# Editing a minibinder against a thiol:disulfide interchange protein

The target is a thiol:disulfide interchange protein from Planctomycetota: MSETKTKTKSDGIHPVNQSAYCFTFRNRIRMRLLASLTFCLLFFSTASAEIRWNNSIESTIESARASRKPILVFVTTDWCHFCKKMKQETWSAPNVSVPISQHFETLILDGDRNKEVVNKMGLKSFPVTLLYTPDGHFVDQQNGYMSTAKVMTWLNSKLR

The starting design is a 63-residue minibinder: QILLKILAALKAGEPTDEQLEYLKKNGLISEEEYEELKEMAKNGGFPMKMKEIIKRIMKKLNQ

Predicted complex (target, then binder):
């Protein structure tokens, strides 16, 4: 580690700190600065957009109580085309996924694996989207497919 | 065949009224199931028993 000596050498004979990082990067400078910029862009892109769906009711309730965020529940099945369409289009659109990921605890439930819960909720078709307070009190639900515009209109009307 | 096209439309949630009438007239779905499938096409929701309905239609096709 040759960068240690120009730092007055009083900084420590065993420096693998900031100079090591720059030195390592400089040794890879023939690899190019573009790789570094690309890494930053990729990190920025992945950090901003996606909803992280919890699949545990208990974990989601605990998180909502701690964060004081309302709970958005998406009830789906594997064989449901509209459910897949919402996952691929509605929940993935940044004008929906960004505000939802920031302001809601998000729970996804497979209706075939949660039949008792689905029956207690009185659900007869999929998908269904439900809204609860941070304390777990029911607010509202929407049955069937929702576009990005419909989801945002609905949530704005319920959470003022 | 026409039934295969109808099954694909059911799975996509986009059956036409003519396709649903065909199923009903040929005894492949009940009147209650016909009304549920019309509501699905209108509202974008899959009935809870859609999987069972599709299985029954496919069984009748293989007989």
């Amino acid at each position: 580690m040759s960068e240690t000596k120009t730092k007055t050498k009083s900084d420590g004979i065993h420096p693998v700190n900031q100079s090591a990082y720059c030195f390592t990067f400089r040794n890879r400078i023939r690899m190019r600065l573009l790789a570094s910029l690309t890494f930053c862009l990729l990190f920025f892109s992945t950090a901003s957009a996606e909803i992280r769906w919890n699949n545990s009711i208990e974990s989601t309730i605990e998180s909502a109580r701690a964060s004081r965020k309302p709970i958005l529940v998406f009830v789906t099945t594997d064989w449901c085309h509209f459910c897949k369409k919402m996952k691929q289009e509605t929940w993935s659109a940044p004008n929906v996924s960004v505000p939802i990921s920031q302001h809601f605890e998000t729970l996804i439930l497979d209706g075939d694996r949660n039949k008792e819960v689905v029956n207690k909720m009185g659900l007869k078709s999929f998908p269904v989207t439900l809204l609860y307070t941070p304390d777990g009190h029911f607010v509202d639900q929407q049955n069937g497919y929702m576009s990005t515009a419909k989801v945002m209109t609905w949530l704005n009307s319920k959470l003022r | 065949q026409i039934l295969l096209k109808i099954l694909a439309a059911l799975k996509a949630g986009e059956p036409t009224d003519e396709q649903l009438e065909y199923l009903k007239k040929n005894g492949l779905i009940s009147e209650e199931e016909y009304e549920e499938l019309k509501e699905m096409a209108k509202n974008g929701g899959f009935p809870m028993k859609m999987k069972e309905i599709i299985k029954r239609i496919m069984k009748k096709l293989n007989q």

All structures here are computed, and every verdict on binding rests on a prediction for the modelled interface, with nothing measured.

The site spans the target's W79, C80, H81 and F82, the loop from L123 to P127, and the region around Y145. The binder's G44, F46 and M48 form backbone hydrogen bonds with the target's Y145, F126 and K124, respectively. Binder F46 also rests against target W79 through F82, M48 against K124 and F126, and M50 against W79. Every edit is made in the binder, and each mutant is built on and compared with the best design so far.

## F46M

F46M is predicted to improve binding. In this binder loop, phenylalanine touches the target's W79, C80, H81 and F82. Methionine keeps C80, F82 and the backbone bond to F126, while binder K51 gains contact with W79. A flexible hydrophobic chain may fit here more comfortably than a rigid ring, even though it touches less. The edit is carried forward.

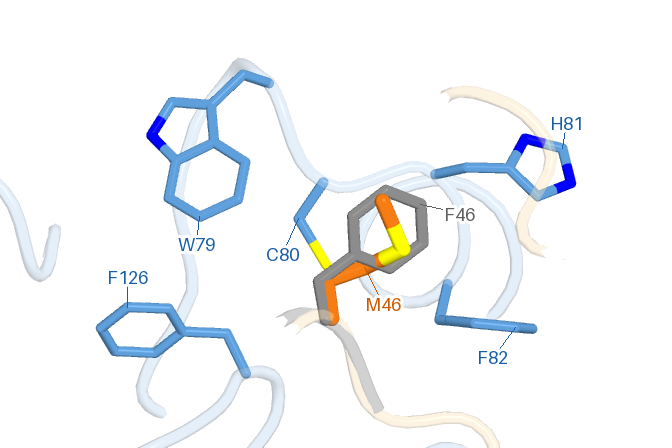
F46M beside target W79, C80, H81, F82 and F126, with the old side chain gray, the new one orange and target residues blue. In every panel, a dashed line is a polar contact in that particular model; the text goes by what most predictions agree on, which may be fewer bonds.

## K11I and M46Y

With K11I and M46Y, the mutant ranks far lower. Binder K11, in helix 1, only grazes target H81, whereas M46 lies against C80 and F82. The mutant has no reliable pose. Tyrosine's hydroxyl may be hard to accommodate where phenylalanine fits, but K11I could also be responsible. Both edits are dropped.

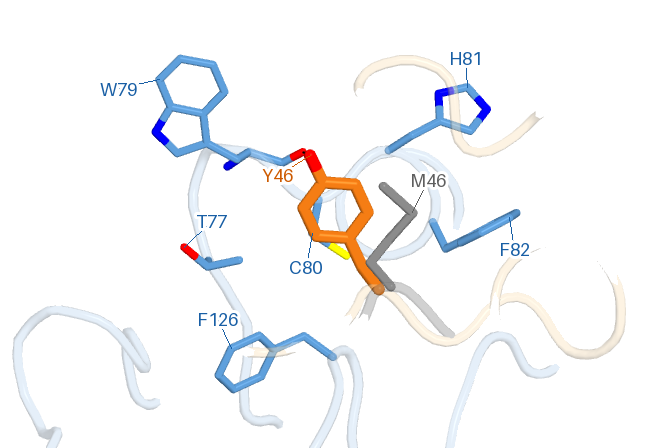
M46Y with target T77, W79 through F82, and F126.

## A12M

A12M leaves predicted binding about the same. In helix 1, alanine brushes the target's H81 and F82, and the longer methionine settles against H81. The firmer contact brings no evident benefit, so A12 stays.

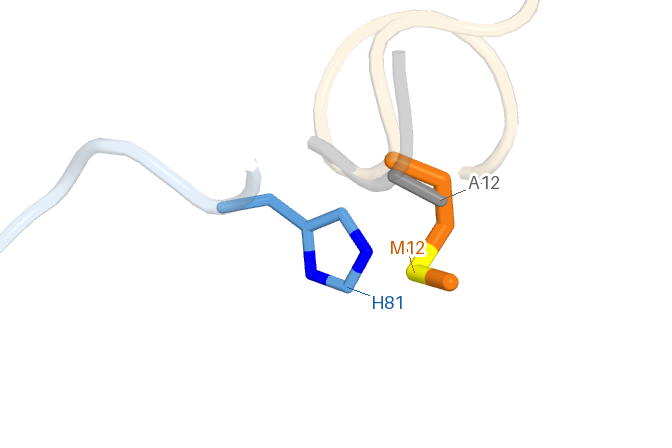
A12M next to target H81.

## A12V and M46R

The predicted effect of A12V with M46R is strongly negative. Binder A12 has only slight contact to lose, but arginine puts a charge where M46 meets the target's nonpolar C80 and F82. That is a plausible cause, although valine is also a poor helix former and no dependable pose emerges to inspect. Neither edit is kept.

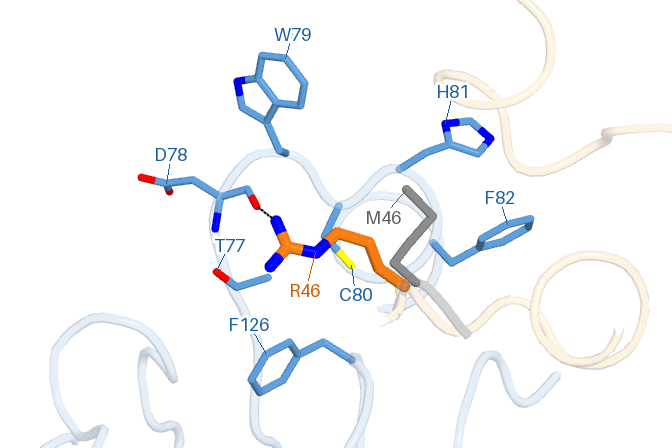
M46R amid target T77 through F82 and F126.

## K11H and M46Q

K11H and M46Q together are predicted to impair binding severely. The binder cannot be placed with confidence, so the new contacts are unknown. Glutamine is close to methionine in size, but its amide wants hydrogen-bond partners that the target's C80 and F82 may not supply. The histidine, replacing a lysine at the edge of target H81, could contribute too. The pair is discarded.

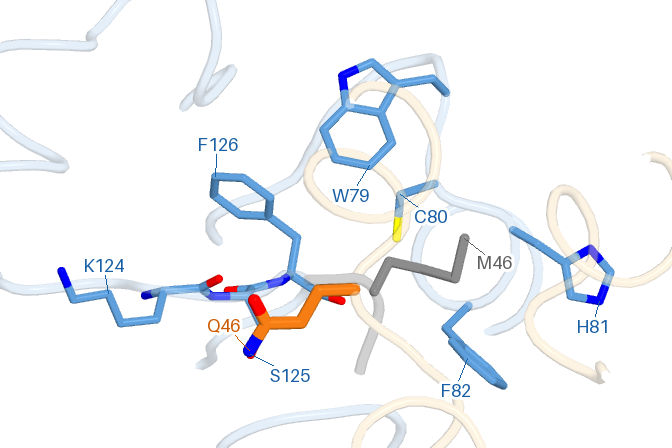
M46Q, laid onto the earlier pose, with target W79 through F82 and K124 through F126.

## P47E

P47E ranks much lower. Binder P47 only skims the target's W79, K124 and S125, yet its replacement leaves the pose uncertain. It sits between M46 and M48, which both hydrogen-bond to the target backbone, so its ring may hold that stretch in shape. The added charge may also be unwelcome. Proline stays.

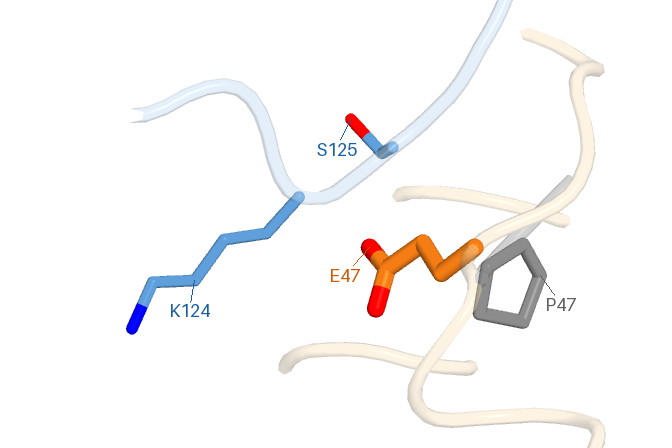
P47E near target K124 and S125.

## M40R and M46P

For M40R with M46P, the predicted effect is sharply negative. Binder M40, in helix 3, lightly touches target F82. Proline at 46 has no backbone NH and restricts the loop, which could disrupt the pairing with target F126. With no trustworthy pose, this mutant cannot separate the two effects, and it is set aside.

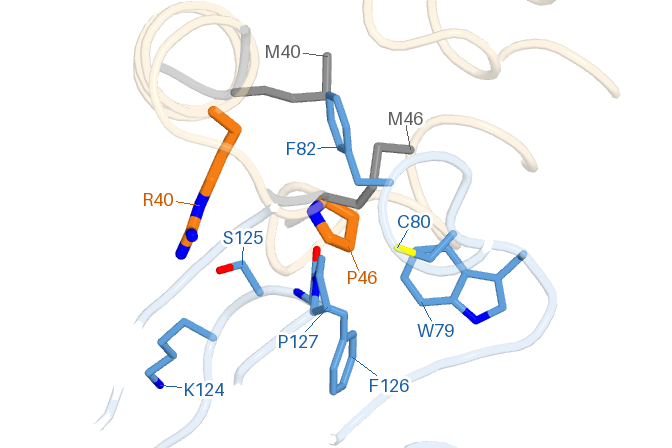
M46P and M40R, laid onto the earlier pose, with target W79, C80, F82 and K124 through P127.

## G44I and K51V

The mutant carrying G44I and K51V ranks far below the best design so far. Binder G44 bonds to the backbone of target Y145, while K51, in helix 4, lies against W79 and forms a salt bridge with D112. Valine cannot make that bridge, and a branched isoleucine may strain the loop. Either could explain why no convincing pose is found. Both are rejected.

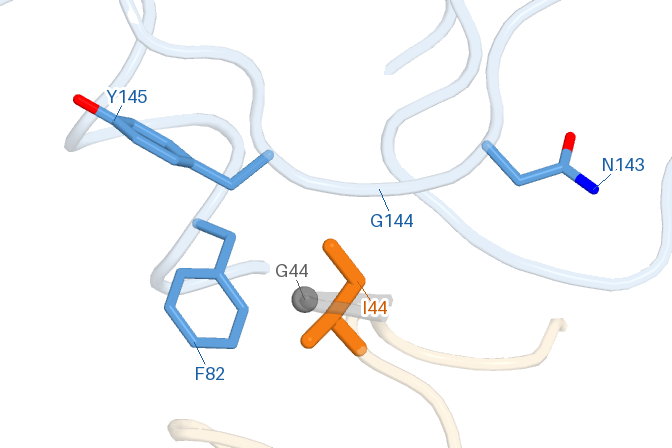
G44I beside target F82, N143, G144 and Y145.

## K11R and G44E

K11R and G44E together are predicted to improve binding greatly. Arginine, like the lysine before it, only grazes target H81. Glutamate keeps the backbone bond to Y145, lays its side chain against F82 and Y145, and forms a salt bridge with target K85. Elsewhere, binder M48 loses a contact with V118.

The new contacts point toward E44, whose nonpolar stem suits aromatic rings and whose charge suits lysine, but its share of the gain is not isolated. Both edits are carried forward.

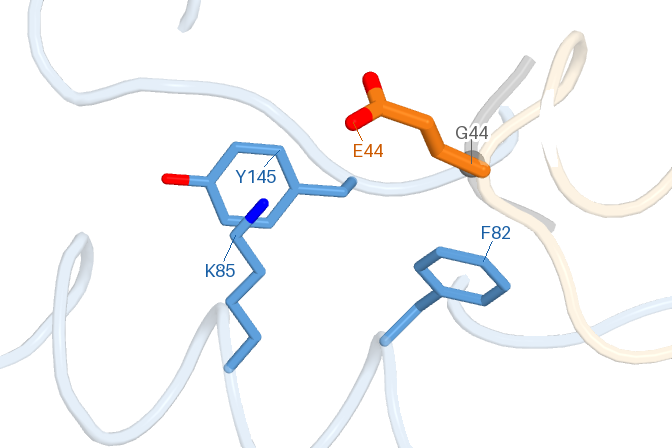
G44E with target F82, K85 and Y145.

## A12G and A41S

A12G with A41S is predicted to impair binding. Binder position 12 still brushes target H81 but no longer F82, position 41 has no lasting target contact either way, and M48 regains V118. These shifts hardly explain the decline. Glycine and serine both favor helices less than alanine, so helices 1 and 3 may be less stable. The alanines stay.

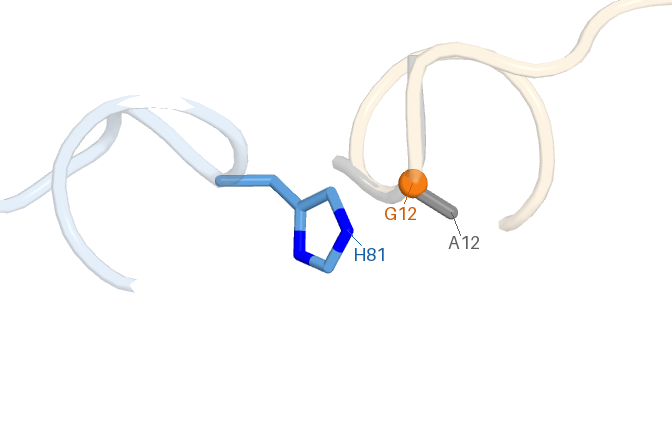
A12G next to target H81.

## K49S and I54K

The predicted effect of K49S with I54K is positive. Neither helix 4 position has a steady target contact beforehand, and S49 still has none. K54, however, reaches target W79, probably because its long chain can lie along the indole ring. Binder L7 and L10 also meet W79, and M48 touches V118.

In exchange, binder E44 loses its salt bridge to K85, M46 leaves F82, and K51 leaves W79. Fuller enclosure of W79 may outweigh these losses, though neither edit can be credited alone. Both join the best design so far.

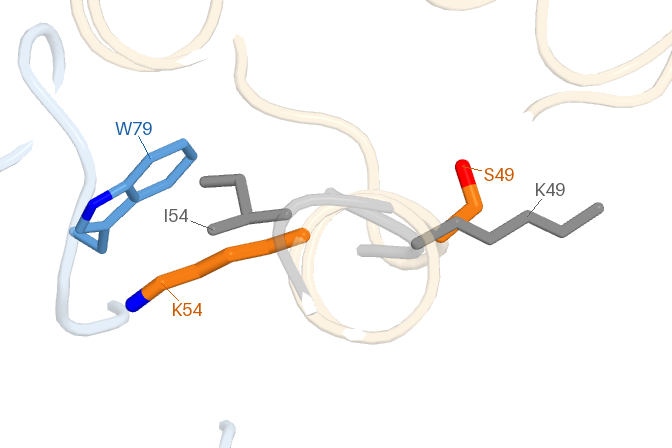
I54K and K49S with target W79.

## M46K

M46K ranks far lower. Methionine sits against target C80 with its backbone bonded to F126, while the lysine mutant has no reliable pose. This edit stands alone, and lysine is similarly long and flexible, so charge is the likely problem. A need for nonpolar character would also fit the earlier mutants with tyrosine, arginine and glutamine here. M46 is retained.

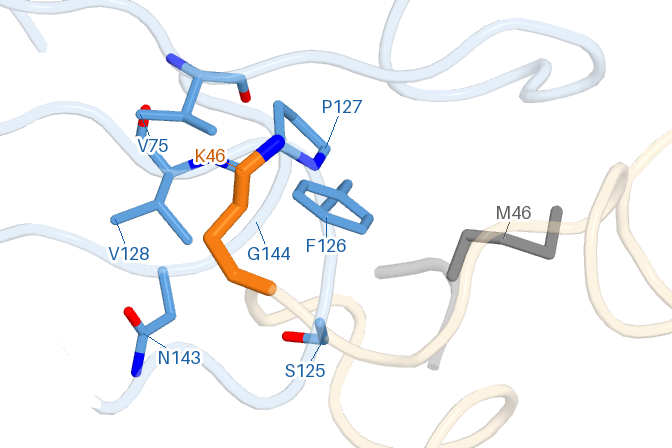
M46K, laid onto the earlier pose, with target V75, S125 through V128, N143 and G144.

## M40R

On its own, M40R is predicted to impair binding heavily. The loss of a credible pose is more than binder M40's faint contact with target F82 can explain. Methionine may support the binder's fold, or arginine may be repelled by target lysines. The edit is dropped, and its result means the earlier M40R and M46P outcome cannot be pinned on proline.

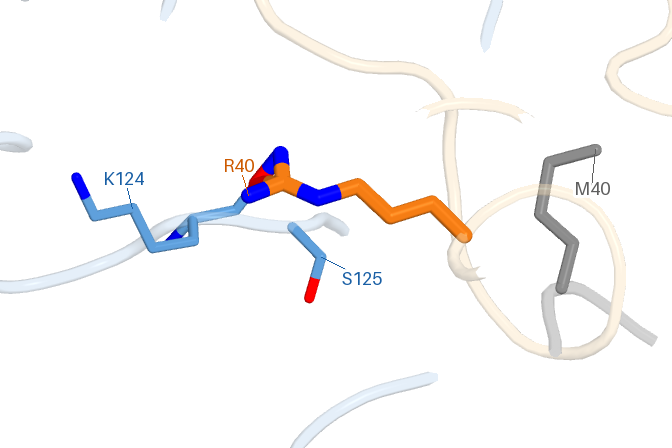
M40R with target K124 and S125.

## M48Y and K51R

M48Y combined with K51R has a large negative predicted effect. Binder M48, in helix 4, nestles against the target's V118, K124 and F126 and bonds to the K124 backbone. K51 now lies near the like-charged target K115. Tyrosine may be too bulky, and arginine keeps the positive charge, but the pose is too uncertain to tell which matters. Neither is adopted.

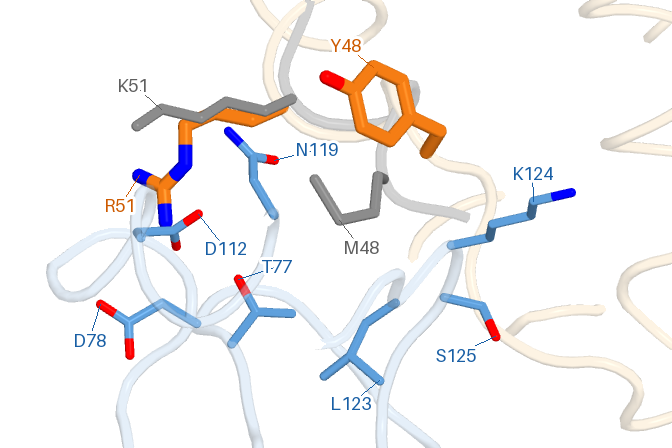
M48Y and K51R, laid onto the earlier pose, with target T77, D78, D112, N119 and L123 through S125.

## R11K and E44D

R11K with E44D ranks lower. In the best design so far, binder R11 rests on target W79 and makes a backbone hydrogen bond with H81. Lysine keeps W79, but loses that bond and sits near the positive target K84. Aspartate preserves glutamate's contacts with F82 and Y145, including the backbone bond. The visible differences suggest position 11, though the shorter acid may also cost something. R11 and E44 stay.

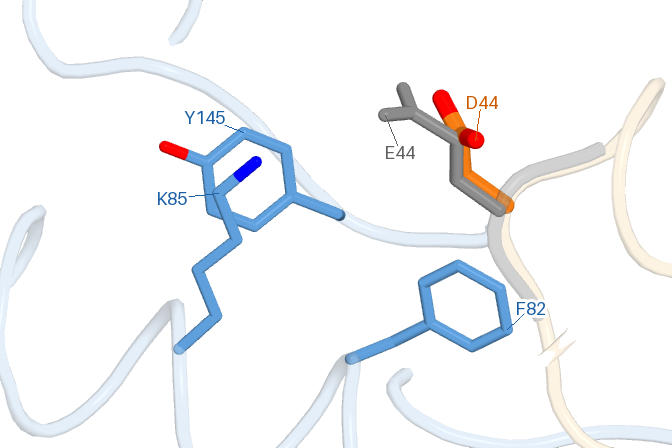
E44D with target F82, K85 and Y145.

## E44R

E44R is predicted to impair binding drastically. Binder E44 lies against the target's F82 and Y145, and arginine yields no confident placement. Even with the salt bridge gone, target K85 is close by, so a larger, positive side chain may be repelled or crowded. Glutamate is kept.

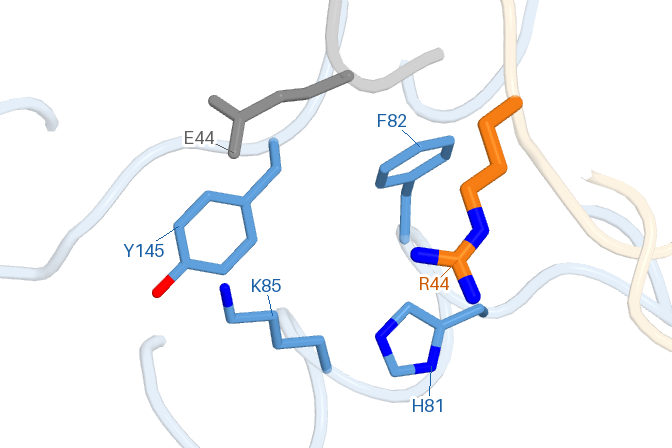
E44R, laid onto the earlier pose, with target H81, F82, K85 and Y145.

## What the predictions favor

The best design overall carries K11R, G44E, F46M, K49S and I54K: QILLKILAALRAGEPTDEQLEYLKKNGLISEEEYEELKEMAKNEGMPMSMKEIKKRIMKKLNQ

It ranks far above the start, and its interface is predicted with confidence.

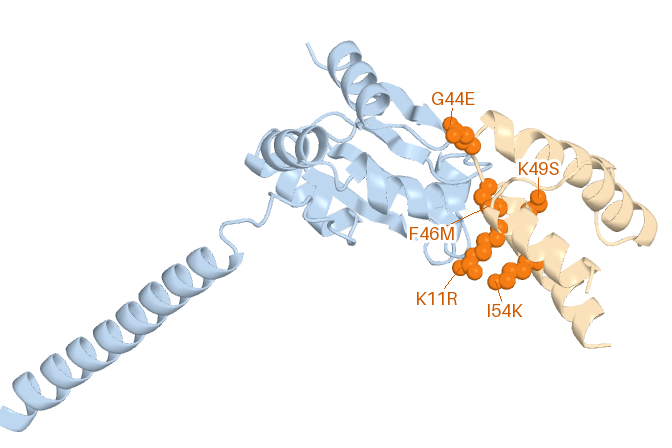
The final complex, with the target pale blue, the binder pale orange and side chains that differ from the start as orange spheres.

The predictions favor a binder whose positions 44, 46 and 48 pair with the target backbone at Y145, F126 and K124. Position 44 does best with glutamate, against F82 and Y145. Position 46 prefers a flexible hydrophobic side chain, methionine, against C80. The modelled interface also retains P47, and M48 against V118, K124 and F126.

Around target W79, the favored design gathers leucines at 7 and 10, methionine at 50, and the long chains of R11 and K54. R11 also bonds to the H81 backbone.

The predictions argue against arginine at binder positions 40 and 44, lysine at 46 and glutamate at 47. On the weaker evidence of paired edits, they also discourage other polar residues at 46, tyrosine at 48, and replacing helical alanines with glycine or serine.